# Tuning a minibinder against a carrier domain-containing protein

The target is a carrier domain-containing protein from Pseudomonadota, possibly a single domain of it: MMSSEVKDVIDRVIRKIAEERSLSLPALKGDTEVVDELGFSSMMVAGLIANLEEEFGVDPFQDEDVMITDIRTIKHLCDVYVSCLARSR

The starting design is a minibinder of 85 residues: KKLREALETIDSYGLDPDMLDSIGAEVLARLFELVAQGKTRDEVDKIARELLTELFEKNGVDPGIVPPVVDAMVVVLRSFLIIAS

Folding the sequences together gives this model.
């Protein structure tokens, strides 16, 4: 899967979660910080990760190669899934 | 999968999402401090359960559902922690 396709999915799920919680979002750039700039609570971040597992069919955090606390930005989150998907081929 | 199952469990009780966010943030901040102090996994888990129980009861959550909600919340919050073995 191309990294642009992974980013598009991540953006869609972020917007879905924000809409469900009536949360206004800033611009979703690669350097946008998931917690500090989106205003996502820990529960919302957990929901984000759970939705991404559904969308991509992989869970990079279950294997303990990557911890959720390692995620800072949308770009970093995207890179995690791109790498995980590349290994699942 | 464990994270998804825990979130679905919490959802099944129909609790106020804003309350869950507030409690989760308060407890997680405390758990980060405990991990930074070198507390063991068992110590972190025990304190997490005590804090979650106290906060849910203070927010008027039915005591009958607090234990299973706490169990699920520990799974969610622990996913944010790195605990040295």
């Amino acid at each position: 899967m191309m990294s642009s396709e992974v980013k598009d999915v991540i953006d869609r799920v972020i917007r879905k979660i924000a809409e469900e919680r009536s949360l206004s979002l800033p611009a979703l750039k690669g350097d946008t910080e998931v917690v500090d700039e989106l205003g996502f609570s820990s529960m919302m971040v957990a929901g984000l990760i759970a939705n991404l597992e559904e969308e991509f069919g992989v869970d990079p955090f279950q294997d303990e190669d990557v911890m959720i606390t390692d995620i800072r930005t949308i770009k970093h989150l995207c890179d995690v899934y791109v790498s995980c998907l590349a290994r699942s081929r | 999968k464990k994270l998804r199952e825990a979130l679905e469990t919490i959802d099944s009780y129909g609790l106020d999402p804003d309350m869950l966010d507030s409690i989760g943030a308060e407890v997680l901040a405390r758990l980060f401090e405990l991990v930074a102090q070198g507390k063991t996994r068992d110590e972190v888990d025990k304190i997490a359960r005590e804090l979650l129980t106290e906060l849910f009861e203070k927010n008027g959550v039915d005591p009958g559902i607090v234990p299973p909600v706490v169990d699920a919340m520990v799974v969610v919050l622990r996913s944010f922690l790195i605990i040295a073995s």

The site centers on a helical stretch of the target that presents Met43, Val45, Ala46 and Ile49. Around it lie the polar Arg21, Ser41 and Ser42, the acidic Glu53, Glu54 and Asp59, and a segment running from Phe61 to Thr69.

All structures and effects on binding described here are computed, not measured. Each variant is built on the template, meaning the best design so far, and compared with it.

## 1. Lysine 1 to glutamate, aspartate 21 to tryptophan

The backbone of binder Lys1 hydrogen-bonds to target Glu53 and Asp59, while binder Asp21 forms a salt bridge with target Arg21 and a hydrogen bond with Ser41. What happens when both change?

Predicted binding is far weaker, and the variant is dropped. No reliable bound arrangement emerges, so the cause is uncertain: Glu1 may repel the target's acids, and tryptophan cannot supply the salt bridge.

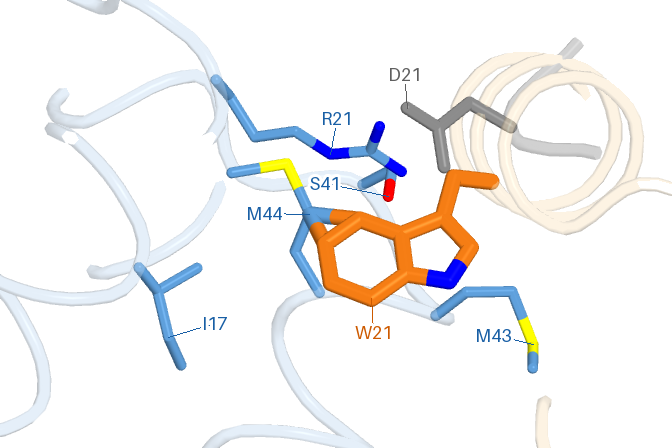
Aspartate 21 (gray) to tryptophan (orange), with target Ile17, Arg21, Ser41, Met43 and Met44 in blue. Dashes in these pictures mark polar contacts in a single prediction; the description keeps to bonds found in a majority of the models.

## 2. Alanine 25 to aspartate, isoleucine 83 to proline

Neither Ala25 in the binder's second helix nor Ile83 in its tail keeps a steady hold on the target. Does replacing them matter?

The modelled interface improves, and both substitutions enter the template. Asp25 rests against target Ser41 and hydrogen-bonds to Ser42, including its backbone, while Pro83 lies against target Glu64 and Met67. Aspartate suits these hydrogen-bond donors and proline may stiffen the tail, so either could be responsible.

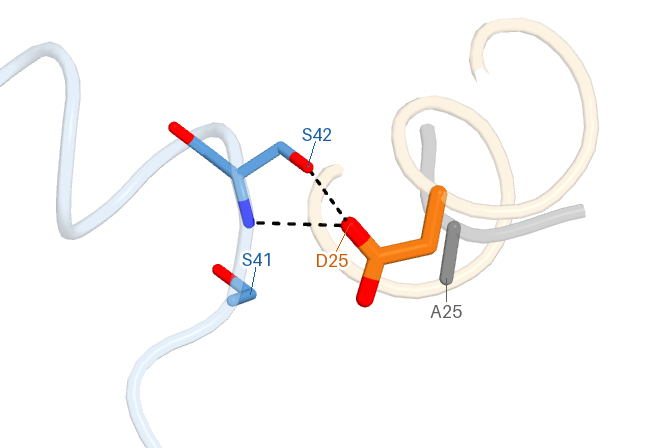
Alanine 25 to aspartate, with target Ser41 and Ser42.

## 3. Lysine 1 to serine

In this template, binder Lys1 only grazes target Glu53. How does a short polar side chain compare?

It comes out ahead in the prediction and is kept. Ser1 hydrogen-bonds to target Glu53, perhaps because a short side chain is easier to hold in place than a flexible lysine.

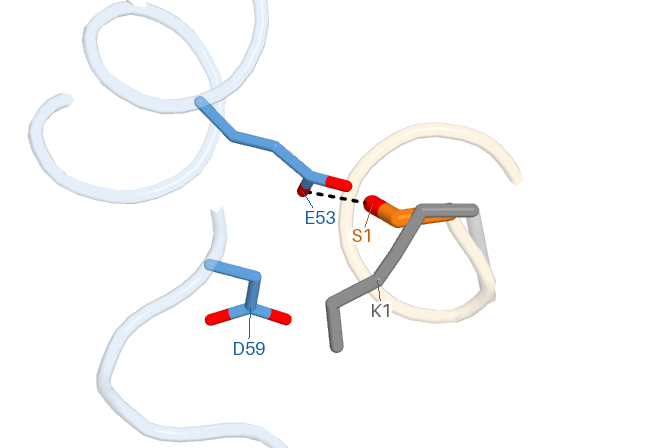
Lysine 1 to serine, with target Glu53 and Asp59.

## 4. Isoleucine 82 to tyrosine, alanine 84 to glycine

In the binder's tail, Ile82 brushes target Met67 and Ala84 has no lasting partner. What comes of enlarging one and shrinking the other?

This variant outperforms the template in silico and replaces it. Tyr82 still only brushes target Met67, but Gly84 forms a backbone-to-backbone hydrogen bond with target Phe61. Glycine's flexibility may allow that fit, although the two substitutions are not separated here.

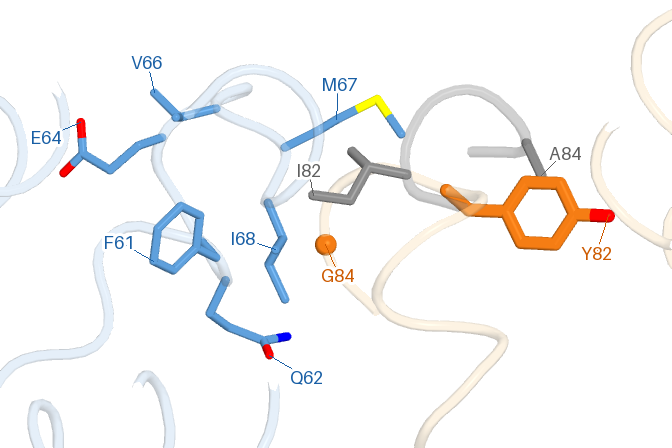
Isoleucine 82 to tyrosine and alanine 84 to glycine, with target residues including Phe61 and Met67.

## 5. Leucine 7 to alanine, serine 85 to aspartate

Leu7 in the binder's first helix sits against target Ala46, and the binder's terminal Ser85 skims target Gln62. How much depends on them?

Predicted binding is essentially unchanged, so the template stays. Ala7 just reaches target Ala50, and Asp85 finds no stable partner. Binder Leu3 loses target Ala46 and binder Asp18 loses its salt bridge to target Arg21, but new contacts from binder Ser1 and Arg4 around target Glu53 may compensate.

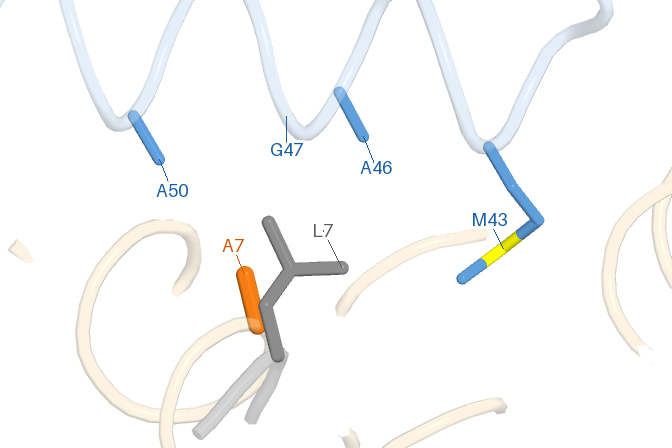
Leucine 7 to alanine, with target Met43, Ala46, Gly47 and Ala50.

## 6. Isoleucine 10 to valine

Binder Ile10, in the first helix, lightly touches target Met43. Does trimming one carbon register?

The prediction is about level, and isoleucine stays. Val10 loses that touch, which probably contributes little, while binder Arg4 settles against target Ala50.

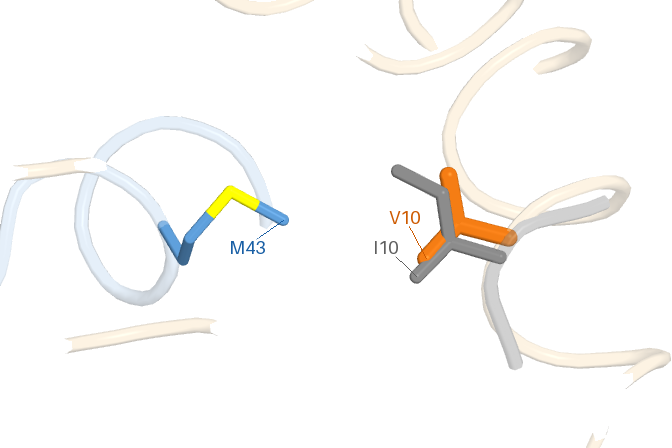
Isoleucine 10 to valine, with target Met43.

## 7. Leucine 81 to tyrosine, glycine 84 to histidine

Binder Leu81, in the fourth helix, grazes target Met67, and binder Gly84 bonds to the backbone of target Phe61. What do larger rings do here?

Predicted binding is reduced, and neither is kept. Yet Tyr81 meets target Thr69, and His84 retains the backbone bond while adding hydrogen bonds to target Glu53 and Asp59. The contacts do not explain the loss; backbone strain or the cost of burying polar groups might.

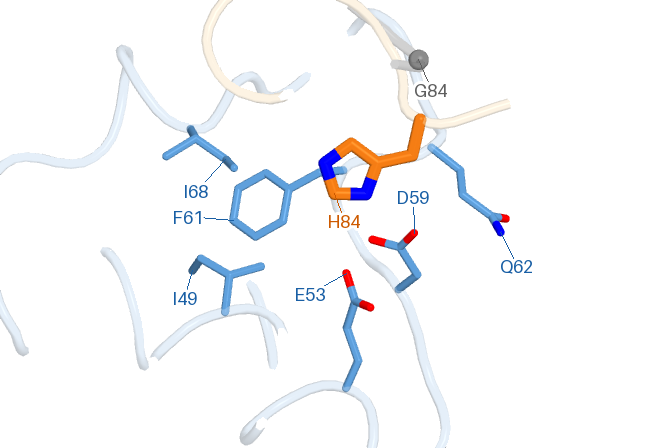
Glycine 84 to histidine, with target residues including Glu53, Asp59, Phe61 and Gln62.

## 8. Aspartate 25 to tyrosine, phenylalanine 32 to tyrosine

Along the binder's second helix, Asp25 engages target Ser41 and Ser42, and Phe32 leans on target Thr69. Can tyrosine serve in both places?

The variant underperforms in silico and is set aside. Tyr32 still meets target Thr69, but Tyr25 loses both serines, which makes position 25 the likelier cause.

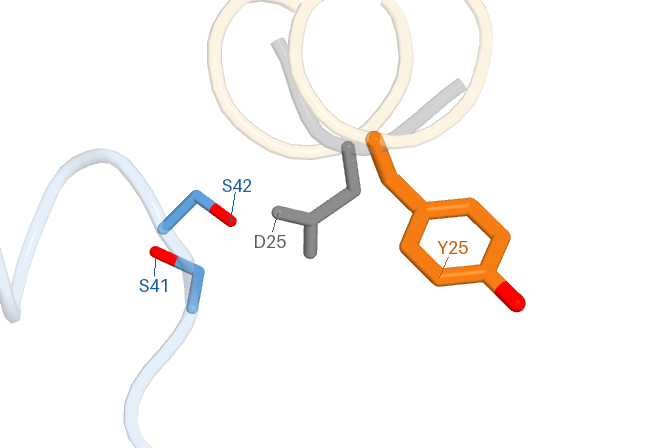
Aspartate 25 to tyrosine, with target Ser41 and Ser42.

## 9. Aspartate 21 to tyrosine, aspartate 25 to tyrosine

Together, these binder aspartates bond to target Arg21, Ser41 and Ser42. What if both become aromatic?

The variant falls far behind in the prediction and is discarded. It has no dependable placement on the target, plausibly because bulky, neutral rings cannot reproduce the bonds of two compact carboxylates.

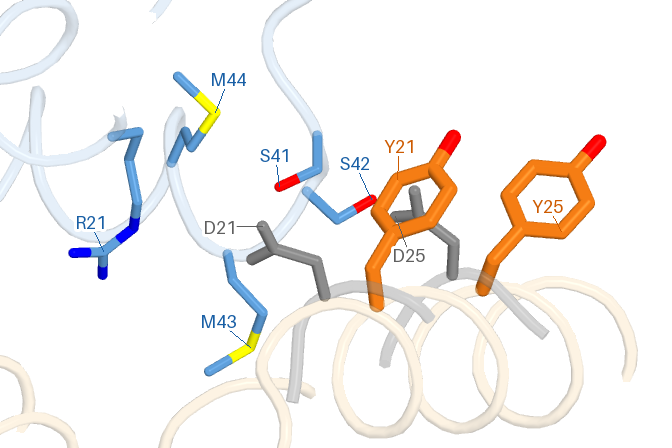
Aspartates 21 and 25 to tyrosine, with target Arg21, Ser41, Ser42, Met43 and Met44.

## 10. Phenylalanine 80 to isoleucine

Phe80, in the binder's fourth helix, nestles among target Ser42, Val45, Ala46, Ile68 and Thr69. Will another hydrophobic residue do?

The modelled interface deteriorates sharply, so phenylalanine stays. Of those partners, Ile80 reaches only Ser42. The shorter, branched side chain apparently cannot span the space that the ring fills.

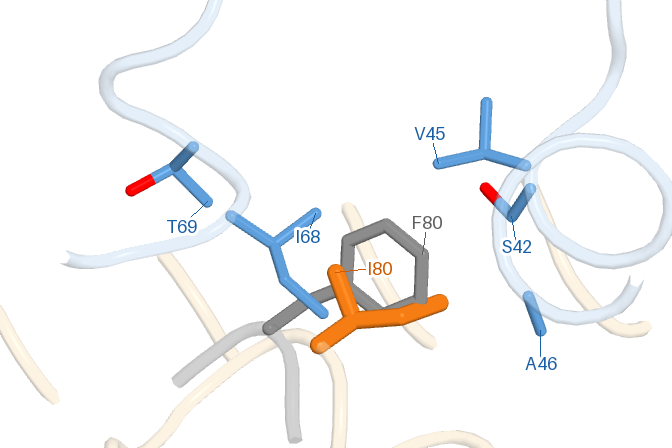
Phenylalanine 80 to isoleucine, with target Ser42, Val45, Ala46, Ile68 and Thr69.

## 11. Leucine 20 to arginine, serine 79 to aspartate

Binder Leu20, in the second helix, skims target Met43, and binder Ser79, in the fourth, skims target Ile68. How do charges fare here?

Predicted binding hardly moves, and the template stands. Asp79 still skims target Ile68, while Arg20 sits near the like charge of target Arg21. New packing of binder Ile10 and Asp21 against target Met43 may offset any repulsion.

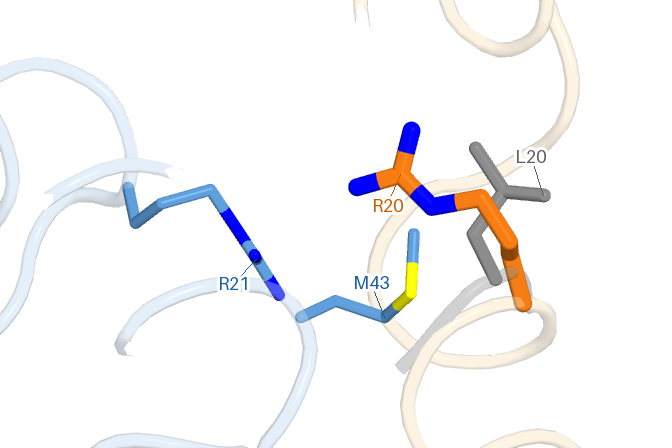
Leucine 20 to arginine, with target Arg21 and Met43.

## 12. Arginine 30 to lysine, glycine 64 to lysine

Binder Arg30 and Gly64, in the second and fourth helices, have no regular target partners. Do lysines make a difference?

The variant roughly ties in silico and is not adopted. Neither lysine engages the target, which probably accounts for the result.

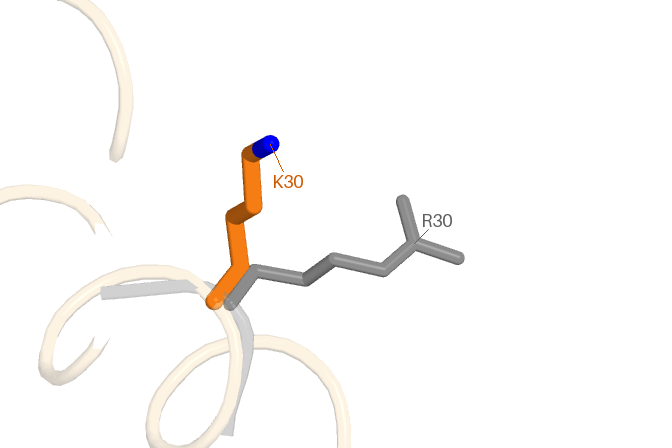
Arginine 30 to lysine, with no target residue near enough to be drawn.

## 13. Methionine 73 to glutamine

Met73, in the binder's fourth helix, lies against target Met43. What does a polar side chain of similar length do?

Predicted binding is about the same, and methionine remains. Gln73 also lies against target Met43, suggesting that reach matters more here than hydrophobicity.

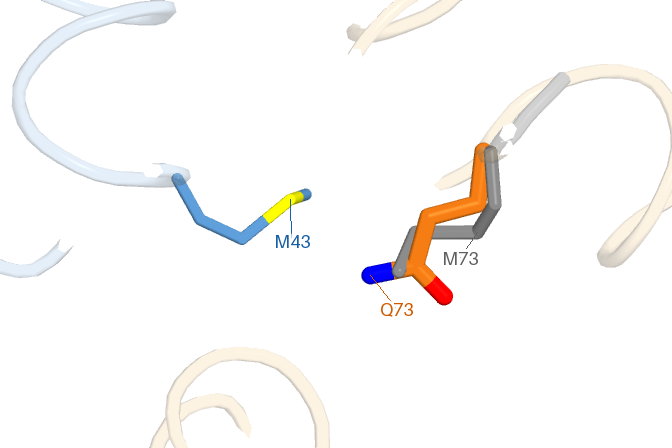
Methionine 73 to glutamine, with target Met43.

## 14. Serine 79 to arginine

Binder Ser79 makes only glancing contact with target Ile68. What follows from a long, positive side chain?

The prediction shows no clear change, so serine stays. Arg79 forms a salt bridge with target Asp59, but binder Phe80 loses target Thr69. These effects may cancel, or the bridge may simply be worth little.

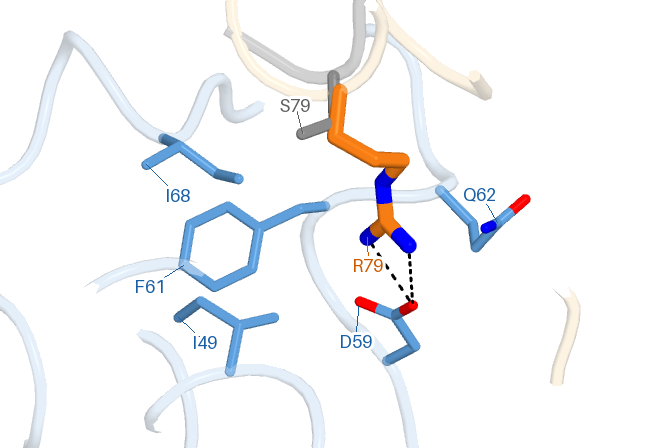
Serine 79 to arginine, with target residues including Asp59 and Ile68.

## 15. Aspartate 21 to leucine, proline 83 to alanine

Binder Asp21 bonds to target Arg21 and Ser41, and binder Pro83 rests on target Met67. How do two simple nonpolar replacements compare?

Predicted binding is greatly reduced, and both are rejected. Leu21 fits against target Ser41, Met43 and Met44, but the salt bridge is gone, and binder Pro17 and Asp18 also lose target Arg21. Ala83 makes only faint contacts. Losing the charged cluster is a likely cause, though the tail may contribute.

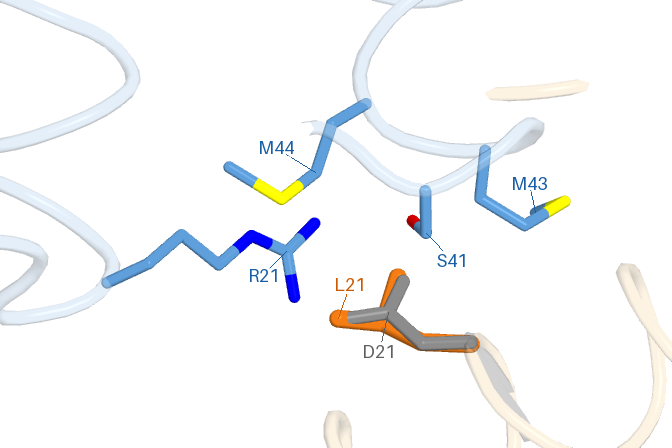
Aspartate 21 to leucine, with target Arg21, Ser41, Met43 and Met44.

## 16. Tyrosine 82 to isoleucine, proline 83 to valine

Target Met67 is brushed by binder Tyr82 and met more fully by binder Pro83. What if both binder residues become branched and aliphatic?

This variant comes out behind in the prediction and is not kept. Ile82 now presses on target Met67, while Val83 has no steady partner. Proline's shape may matter beyond that one contact, but its effect is not isolated.

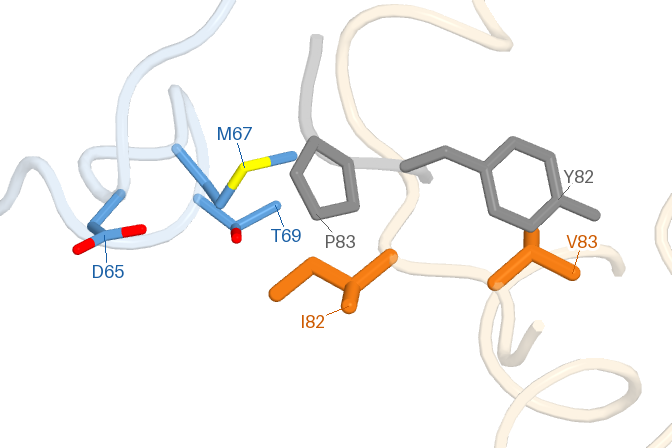
Tyrosine 82 to isoleucine and proline 83 to valine, with target Asp65, Met67 and Thr69.

## 17. Leucine 3 to methionine, serine 79 to arginine

Leu3, in the binder's first helix, covers target Ala46 and Ile49, while binder Ser79 grazes target Ile68. Does arginine behave differently alongside a methionine?

Predicted binding is again about unchanged, and the template holds. Met3 covers the same target residues, so it seems an adequate stand-in. Arg79 again bridges to target Asp59 as binder Phe80 loses target Thr69.

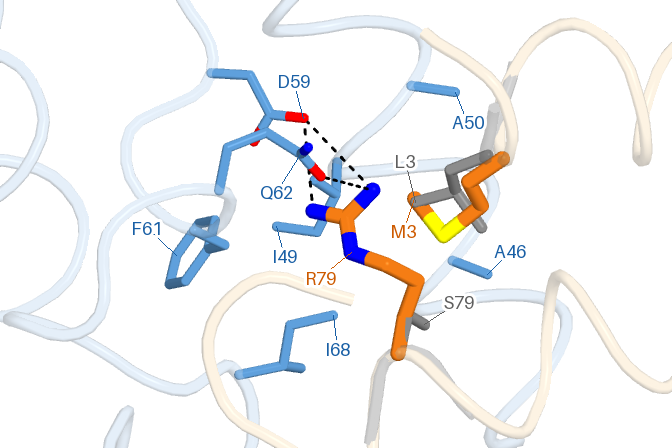
Leucine 3 to methionine and serine 79 to arginine, with target residues including Ala46, Ile49 and Asp59.

## 18. Serine 22 to arginine, glycine 64 to lysine

Neither binder Ser22, in the second helix, nor Gly64 consistently touches the target. Does added positive charge shift anything?

The variant performs much like the template in silico and is not retained. Both new side chains stay clear of the target, presumably too far away to matter.

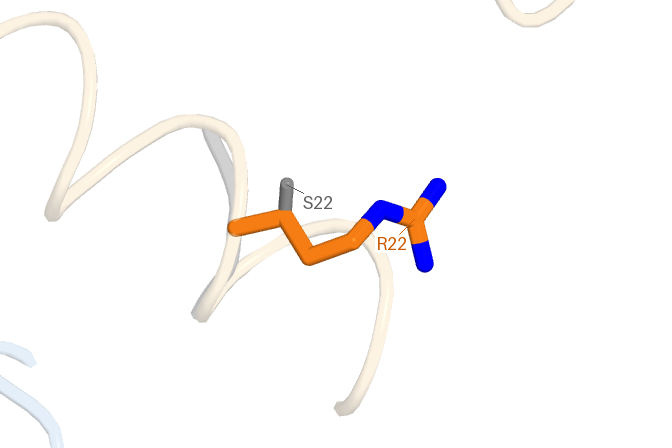
Serine 22 to arginine, with no target residue near enough to be drawn.

## What the target wants from a binder

The best design is variant 4, with predicted binding far stronger than at the start and a confidently modelled interface. It carries Ser1, Asp25, Tyr82, Pro83 and Gly84: SKLREALETIDSYGLDPDMLDSIGDEVLARLFELVAQGKTRDEVDKIARELLTELFEKNGVDPGIVPPVVDAMVVVLRSFLYPGS

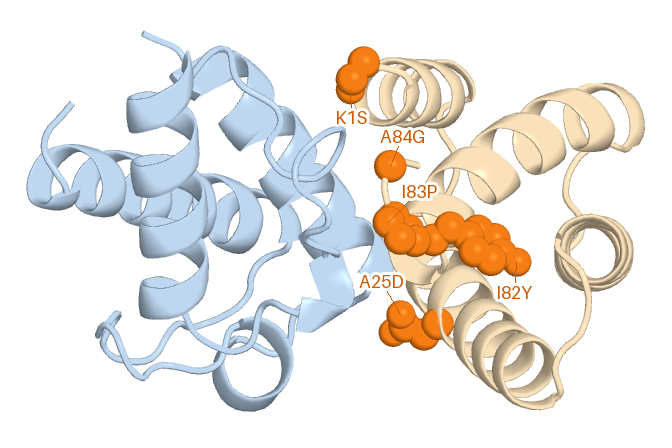
The whole final complex, with the target pale blue, the binder pale orange and side chains that differ from the start as orange spheres.

The predictions favor a phenylalanine ring at binder position 80, spanning target Val45, Ala46, Ile68 and Thr69, and aspartates at binder positions 21 and 25, facing target Arg21, Ser41 and Ser42. At the binder's ends, they favor Ser1 beside target Glu53, and Pro83 and Gly84 beside target Met67 and Phe61. Of these positions, only 1 and 80 are tested alone, so the other preferences are inferred from paired substitutions.

Supporting contacts are more forgiving, with methionine tolerated at binder position 3 and glutamine at 73. Extra charges at 22, 64 or 79 bring no predicted gain. The computed results argue against isoleucine at 80, bulky neutral replacements for either aspartate, and enlarging 81 and 84 together, even though that adds contacts.